Engineer: The target is an HTH tetR-type domain-containing protein: MGTTATQPSLWDRSRQAVVASIFDTAMRLFAEQGYEATTIAQIAKEAGISQRSLFRYFGTKEDIVCGEQEELGELLRATVEAQPAAATAWEALRAGFEVLMEAHGEPGKLLEITTLIFDTPPLRARYTQKRLRWQELVQPAVTARMPAGEGPLPQVRAAAVTATVFACVDAATEAWVRSGGSADLATLYDEALAAVRG

The starting minibinder is: MTVKQMLAESILFRIKFRNKVRKFLYDMVKNHGEELADEILENDDLYIEFDRSHKRFIDTLERMKKALQ

The predicted pose of the binder on its target:
């Protein structure tokens, strides 16, 4: 039976490896003892790093769960930009969110993370804040798919389409979480969008 | 395949690859203890160098996209 002592040189060798270890450690502790009972100190100890080092990568316990949102936002933007010119803004954004689902991998893991987020008010607040940032990020790509118009019209149209899609995604996602993953997320989104667009 | 398509696919690949590495490391610690996982992590320099190289490739695709506008 080998209990390994702390190996700080391995966990400090690269920022990427340290971030991966912190996330997986946090998710394991959340599953074993609950989100509220898990502290930053515990996560740092179990990950084999100091609290000071942990704060270098994340500002809060909430950031550990949500901290990859910038890269996912960039994926969303790049995917919308890559859609065929003939695709509407609605179609391009839908394709973007489908690729985001693919990026999360197994549906069970996505459900686990999303359930934790929606059941944990500080995480939900952070998630919402990051989603507003994503709307800003995709705005130029959505605007490029709007009809030409005078003054602010293309930007106003793009903002409305973007906000609508994000609202439908959020509504569908919450319903999916509440169903325990039994409902089909794509169907829920399509129904939400149909309710808005007629 | 267009530059925009290559860019989107490269970002997706980077994310998925990172997630697979994380899963593998977690499973190694869970199933075999930290000692074996530490041996694997001593060789993680190749993963980190690959990740950095792939990020530079993504940055190059961004510049090419802008130049073609």
């Amino acid at each position: 039976m080998g209990t390994t002592a702390t190996q700080p040189s391995l966990w400090d060798r690269s920022r990427q490896a340290v971030v991966a270890s912190i996330f997986d450690t946090a998710m394991r502790l959340f599953a074993e003892q609950g989100y509220e009972a898990t502290t930053i100190a515990q996560i740092a100890k179990e990950a084999g790093i100091s609290q000071r080092s942990l704060f270098r990568y994340f500002g809060t316990k909430e950031d550990i769960v949500c901290g990859e949102q910038e890269e996912l936002g960039e994926l969303l933007r790049a995917t919308v930009e890559a859609q065929p010119a003939a695709a509407t803004a609605w179609e391009a954004l839908r394709a973007g969110f489908e690729v985001l689902m693919e990026a999360h991998g197994e549906p069970g893991k996505l459900l686990e993370i999303t359930t934790l987020i929606f059941d944990t008010p500080p995480l939900r607040a952070r998630y919402t804040q990051k989603r507003l940032r994503w709307q800003e990020l995709v705005q130029p790509a959505v605007t490029a798919r709007m009809p030409a118009g005078e003054g602010p019209l293309p930007q106003v149209r793009a903002a409305a389409v973007t906000a609508t899609v994000f609202a439908c995604v959020d509504a569908a996602t919450e319903a999916w979480v509440r169903s325990g993953g039994s409902a089909d997320l794509a169907t829920l989104y399509d129904e939400a969008l149909a309710a808005v667009r007629g | 395949m267009t530059v925009k398509q290559m860019l989107a696919e490269s970002i997706l690949f980077r994310i998925k690859f990172r997630n697979k590495v994380r899963k593998f490391l977690y499973d190694m610690v869970k199933n075999h203890g930290e000692e074996l996982a530490d041996e694997i992590l001593e060789n993680d320099d190749l993963y980190i160098e690959f990740d950095r190289s792939h990020k530079r490739f993504i940055d190059t695709l961004e510049r090419m996209k802008k130049a073609l506008q």

Analyst: Every structure and binding effect here is a computer prediction, not a measurement.

Engineer: The first mutant combines I11W, R14K and E42Y. Binder Ile11 rests on target Leu75, Arg14 forms a salt bridge with target Glu71, and Glu42 grazes target Arg13. What happens?

Analyst: It greatly underperforms the starting design in silico, and no reliable pose emerges. Tryptophan may be too bulky, or lysine a poor stand-in for arginine, but the effects can't be separated.

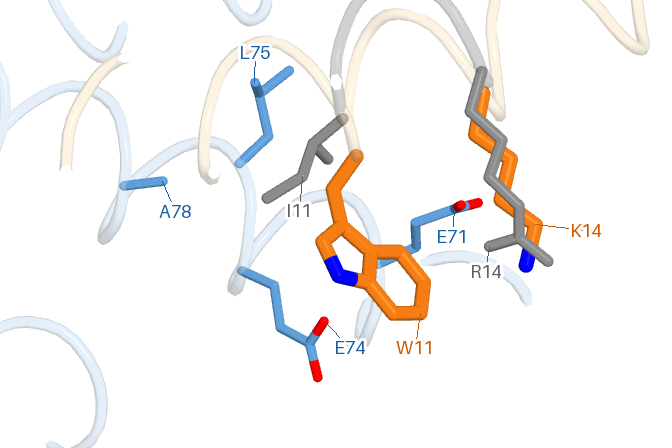
I11W and R14K on the parent's pose, with old side chains gray, new ones orange, and target Glu71, Glu74, Leu75 and Ala78 blue. Here and below, any dashes link polar atoms that lie close in one sampled model; the description keeps to bonds found in a majority of the models.

Engineer: What about Q5E? Binder Gln5 only brushes target Ala82.

Analyst: This mutant outperforms the start in silico and becomes the parent. Glu5 stays just as peripheral, but the pose shifts, bringing binder Ile11 against target Glu74 and binder Arg22 against target Phe58. The glutamate's own contact doesn't explain the gain.

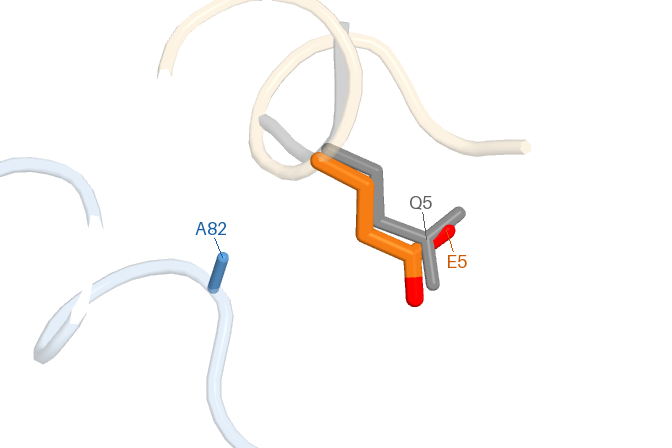
Q5E beside target Ala82.

Engineer: K16N replaces a lysine that pairs with target Glu102. How does it fare?

Analyst: In silico it underperforms the parent by a wide margin, with no dependable pose. Asparagine is short and neutral, so losing the salt bridge is the likely cause.

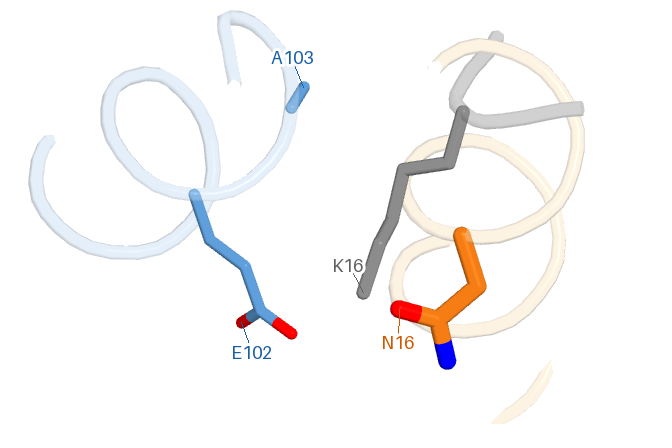
K16N on the parent's pose, with target Glu102 and Ala103.

Engineer: And N31D with S53G? Neither binder residue keeps a steady contact with the target.

Analyst: The pair underperforms in silico. Both positions remain out of contact, while binder Glu42 gains a salt bridge to target Arg52 and binder Asn19 loses its hydrogen bond to the backbone of target Ala103. Glycine may destabilize the helix, though its effect isn't isolated.

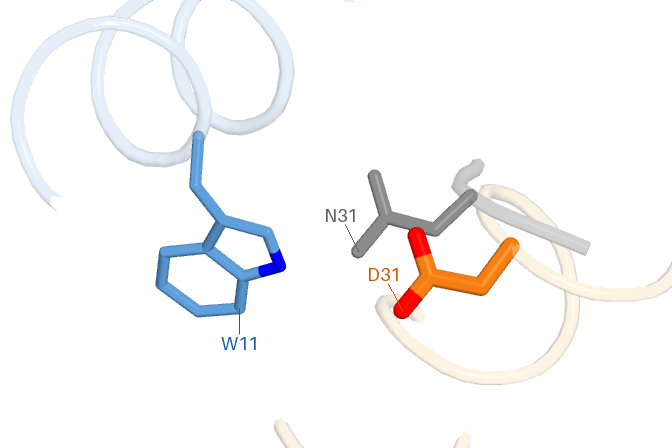
N31D with target Trp11.

Engineer: Binder Arg18 forms salt bridges with target Glu68 and Glu71. What does R18N do?

Analyst: It underperforms severely in silico, and the binder can't be placed reliably. This acidic patch probably needs a long, positive side chain, and asparagine offers neither reach nor charge.

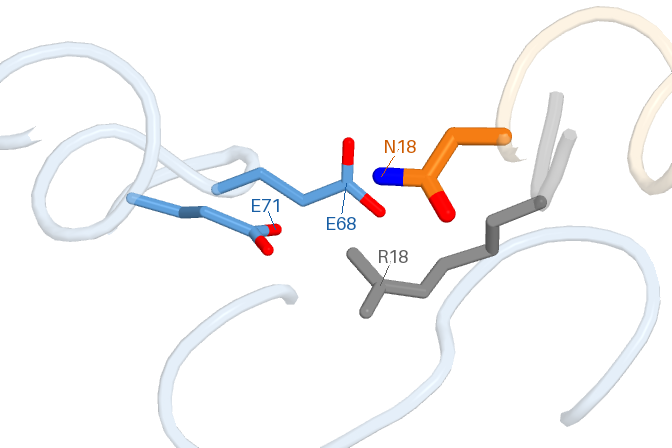
R18N on the parent's pose, with target Glu68 and Glu71.

Engineer: Next come H54L and A67K, at binder positions with no lasting target contact.

Analyst: Together they outperform the parent in silico, and both are kept. Neither new residue engages the target, but the pose moves. Binder Lys16 packs against target Glu102, binder Ile11 leaves target Glu74, and binder Arg22 trades target Phe58 for Val19 and a hydrogen bond to Gln16. Any benefit seems indirect, perhaps through the binder's own fold.

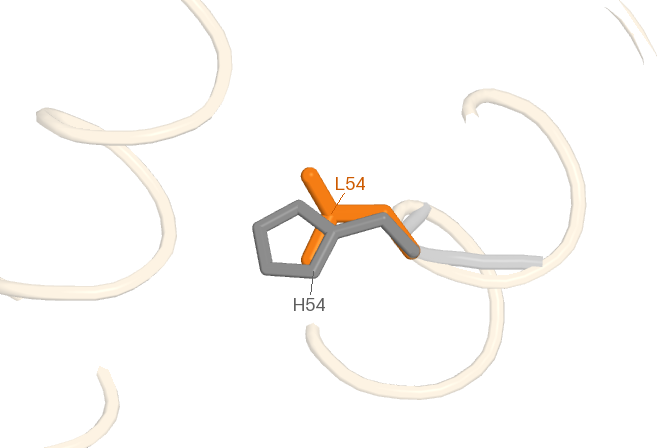
H54L, with no target residue near enough to draw.

Engineer: How about K4M with I11L? Binder Lys4 lies against target Glu81 and Ala82, and binder Ile11 against target Leu75.

Analyst: That mutant heavily underperforms in silico. The new residues keep those partners, and Leu11 adds target Glu74. In the shifted pose, binder Arg22 swings from target Gln16 and Val19 to Tyr57 and Phe58, and binder Leu25 leaves target Ala17. Lost charge near target Glu81 or altered shape at binder position 11 could be responsible.

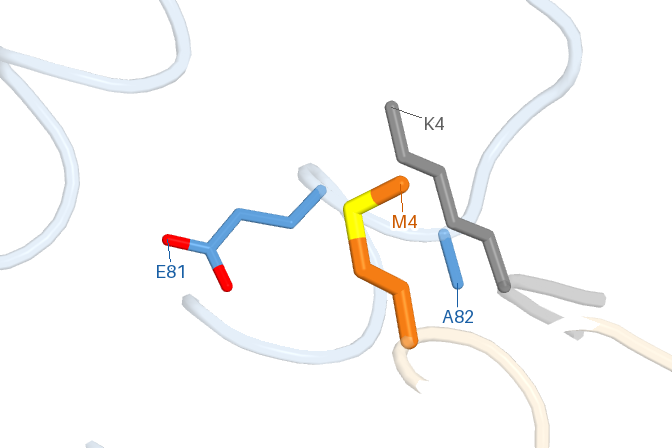
K4M with target Glu81 and Ala82.

Engineer: Take E5M, I48N and E62D. Binder Glu5 and Ile48 just graze target Ala82 and Arg15, respectively, while binder Glu62 pairs with target Arg77.

Analyst: The trio underperforms the parent in silico by a long way and yields no trustworthy pose. The shorter aspartate might not reach Arg77, but any of the three could contribute.

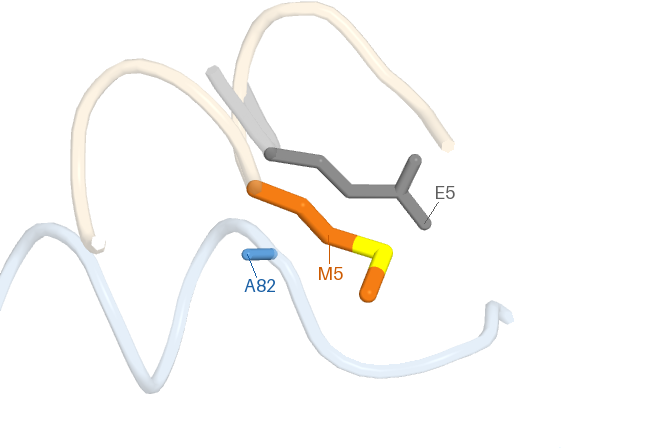
E5M beside target Ala82.

Engineer: What if E5I and I48E alter just those light contacts with target Ala82 and Arg15?

Analyst: This also greatly underperforms in silico, again without a reliable pose. Both mutants make binder position 5 hydrophobic and position 48 polar, so neither change can be singled out, and such marginal contacts explain little.

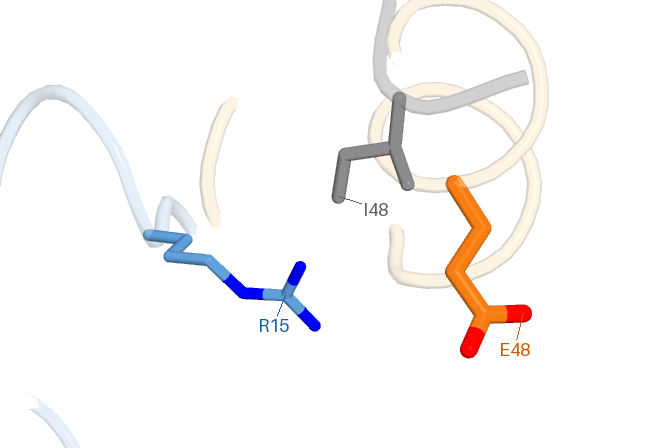
I48E on the parent's pose, with target Arg15.

Engineer: Binder Tyr26 lies across target Ala20, Ser21 and Asp24. What comes of Y26S?

Analyst: It outperforms the parent in silico and is carried forward. Serine hydrogen-bonds to the backbone of target Ile22, and the pose shifts. Binder Arg18 packs against target Glu68, binder Arg22 moves from target Gln16 and Val19 to Phe58 and the Tyr57 backbone, and binder Leu25 leaves target Ala17. A small side chain may suit this particular pose.

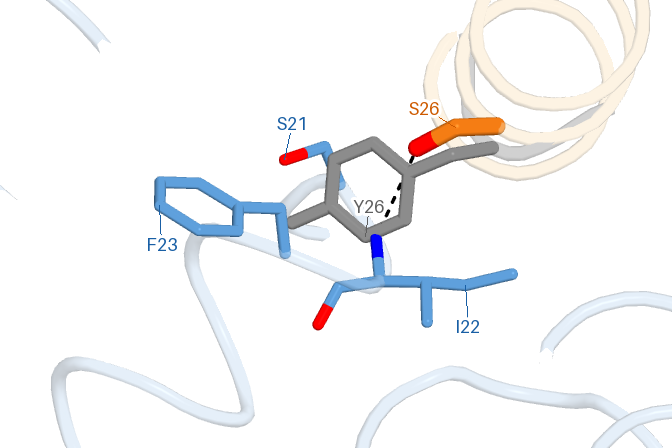
Y26S with target Ser21, Ile22 and Phe23.

Engineer: Now N19K, S26Y and N43L. Binder Asn19 and Ser26 hydrogen-bond to the target backbone at Ala103 and Ile22, respectively, and binder Asn43 has no steady partner.

Analyst: In silico the combination outperforms the parent and replaces it. Lys19 rests on target His104, the restored Tyr26 covers target Trp11, Ala20 and Ser21, and Leu43 makes no stable contact. As the pose shifts, binder Arg22 returns to target Gln16 and Val19, and binder Arg18 stops packing against target Glu68. Since serine beats tyrosine in the earlier background, the best residue there may depend on the accompanying substitutions.

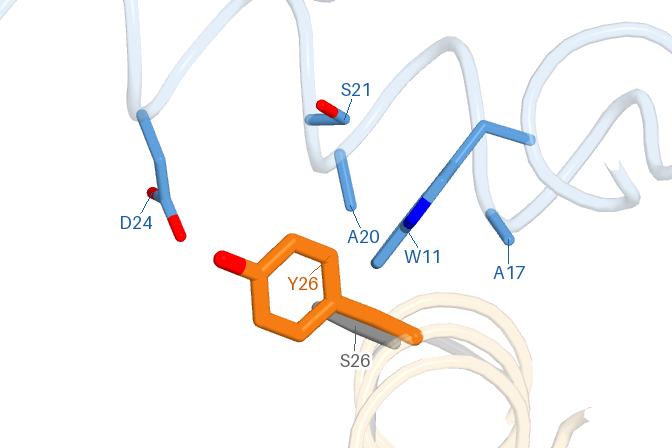
S26Y with target Trp11, Ala17, Ala20, Ser21 and Asp24.

Engineer: What about K19N, D44N and I48E? Binder Lys19 touches target His104, and binder Ile48 touches target Arg15. Binder Asp44 sits against target Ser14, Arg15 and Gln16, hydrogen-bonding to the backbone of the latter two.

Analyst: It roughly matches the parent in silico, so the parent stays. Asn19 regains the backbone bond to target Ala103. Asn44 keeps target Ser14 and the Arg15 bond but loses Gln16, which binder Glu48 now hydrogen-bonds to. With some packing also exchanged nearby, gains and losses may cancel.

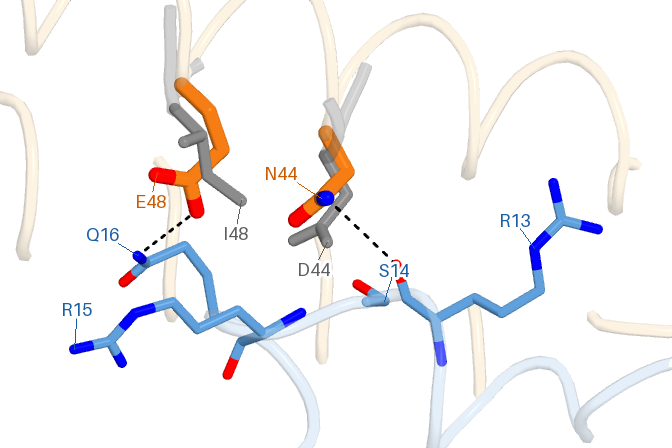
D44N and I48E with target Arg13, Ser14, Arg15 and Gln16.

Engineer: And K65R? Binder Lys65 pairs with target Glu81, close to the like charge of target Arg77.

Analyst: The two come out about level in silico, and lysine stays. Arginine adds packing on Glu81, while binder Leu7 and Asp44 lose some. It keeps both the salt bridge and the nearby positive charge, which probably explains the tie.

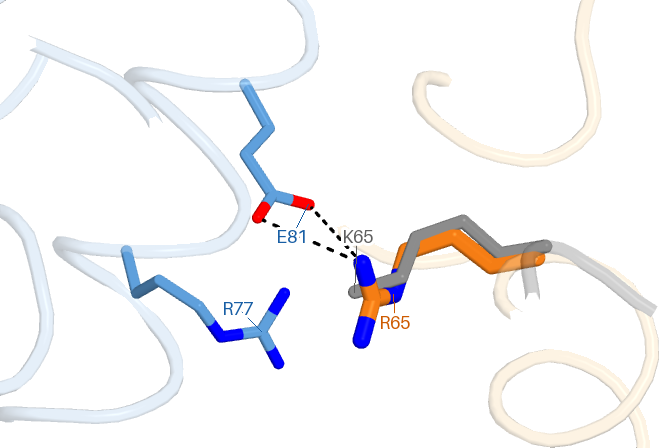
K65R with target Arg77 and Glu81.

Engineer: Consider K4R, R22Q and A37M. Binder Lys4 meets target Glu81 and Ala82, binder Arg22 touches target Val19 and hydrogen-bonds to Gln16, and binder Ala37 meets target Leu10.

Analyst: Performance is essentially unchanged in silico, and none is kept. Each new residue retains those contacts, although binder Lys19 loses target His104 and binder Leu41 loses target Leu10. Glutamine supplies the same hydrogen bond, suggesting binder position 22 needs no charge in this pose.

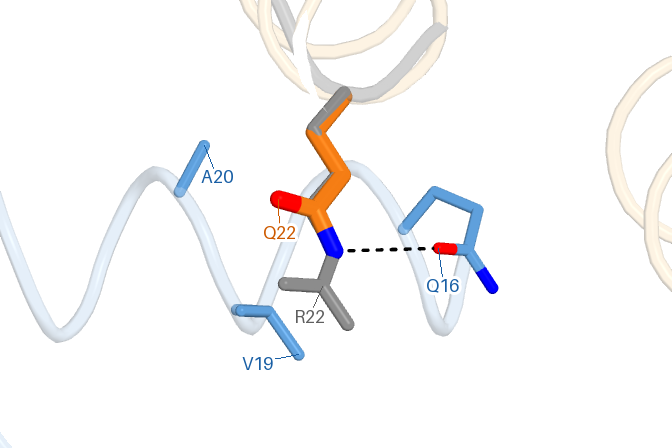
R22Q with target Gln16, Val19 and Ala20.

Engineer: Binder Glu62 pairs with target Arg77 but sits near target Glu74. How does E62Y do?

Analyst: It is about even with the parent in silico and isn't adopted. Tyrosine gives up the salt bridge and hydrogen-bonds to Glu74, so relief from repulsion may offset the lost attraction.

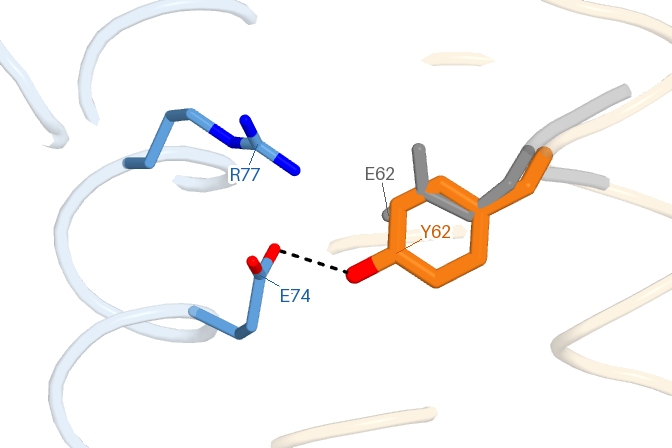
E62Y with target Glu74 and Arg77.

Engineer: What of E5R with Y47F? Binder Glu5 skims target Ala82, and binder Tyr47 leans on target Gln16.

Analyst: In silico there is little difference, so the parent stands. Both contacts persist, suggesting that neither the tyrosine hydroxyl nor the negative charge is essential here.

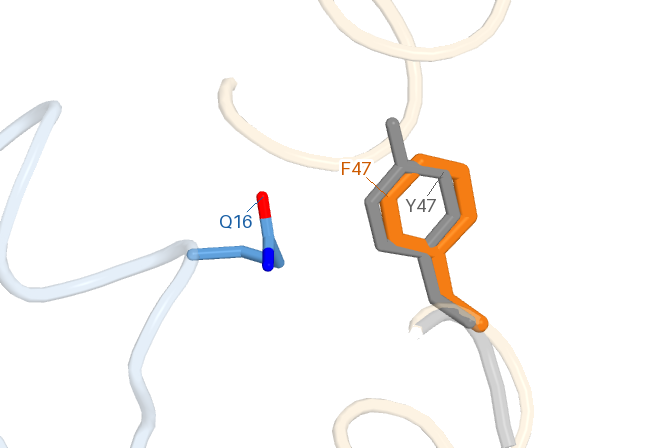
Y47F beside target Gln16.

Engineer: Which design is best overall?

Analyst: The one carrying Q5E, N19K, N43L, H54L and A67K, which far outperforms the start in silico and has a confidently predicted interface: MTVKEMLAESILFRIKFRKKVRKFLYDMVKNHGEELADEILELDDLYIEFDRSLKRFIDTLERMKKKLQ

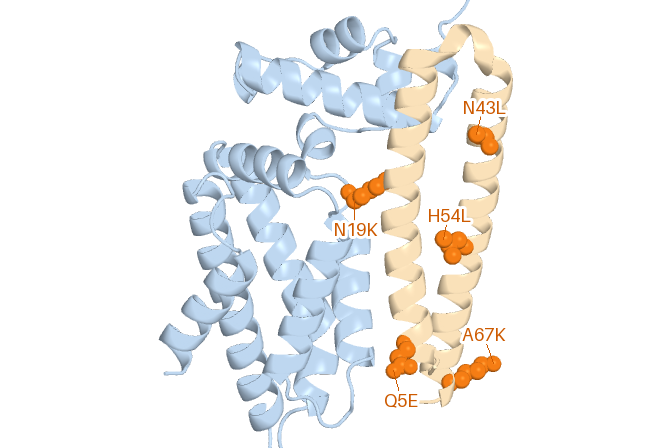
The final complex, with the target pale blue, the binder pale orange and side chains that differ from the start as orange spheres.

Engineer: So what does this target want from a binder?

Analyst: The predictions favor long, positive side chains facing its glutamates. The clearest cases are binder Lys16 at target Glu102 and binder Arg18 at target Glu71, which binder Arg14 also pairs with. Alongside them, the binder's hydrophobic Ile11, Leu12 and Ile15 cover target Leu75.

At a second patch, binder Tyr26, Val29, Ile40 and Leu41 pack around target Leu10 and Trp11, while binder Asp44 hydrogen-bonds to the target backbone. There appears to be room for arginine or glutamine at binder position 22, tyrosine or phenylalanine at 47, glutamate or tyrosine at 62, and lysine or arginine at 65.

The predictions argue against short, neutral replacements at binder positions 16 and 18. They also caution against replacing Ile11, making position 5 hydrophobic or putting glycine at 53, though that evidence comes only from combined substitutions.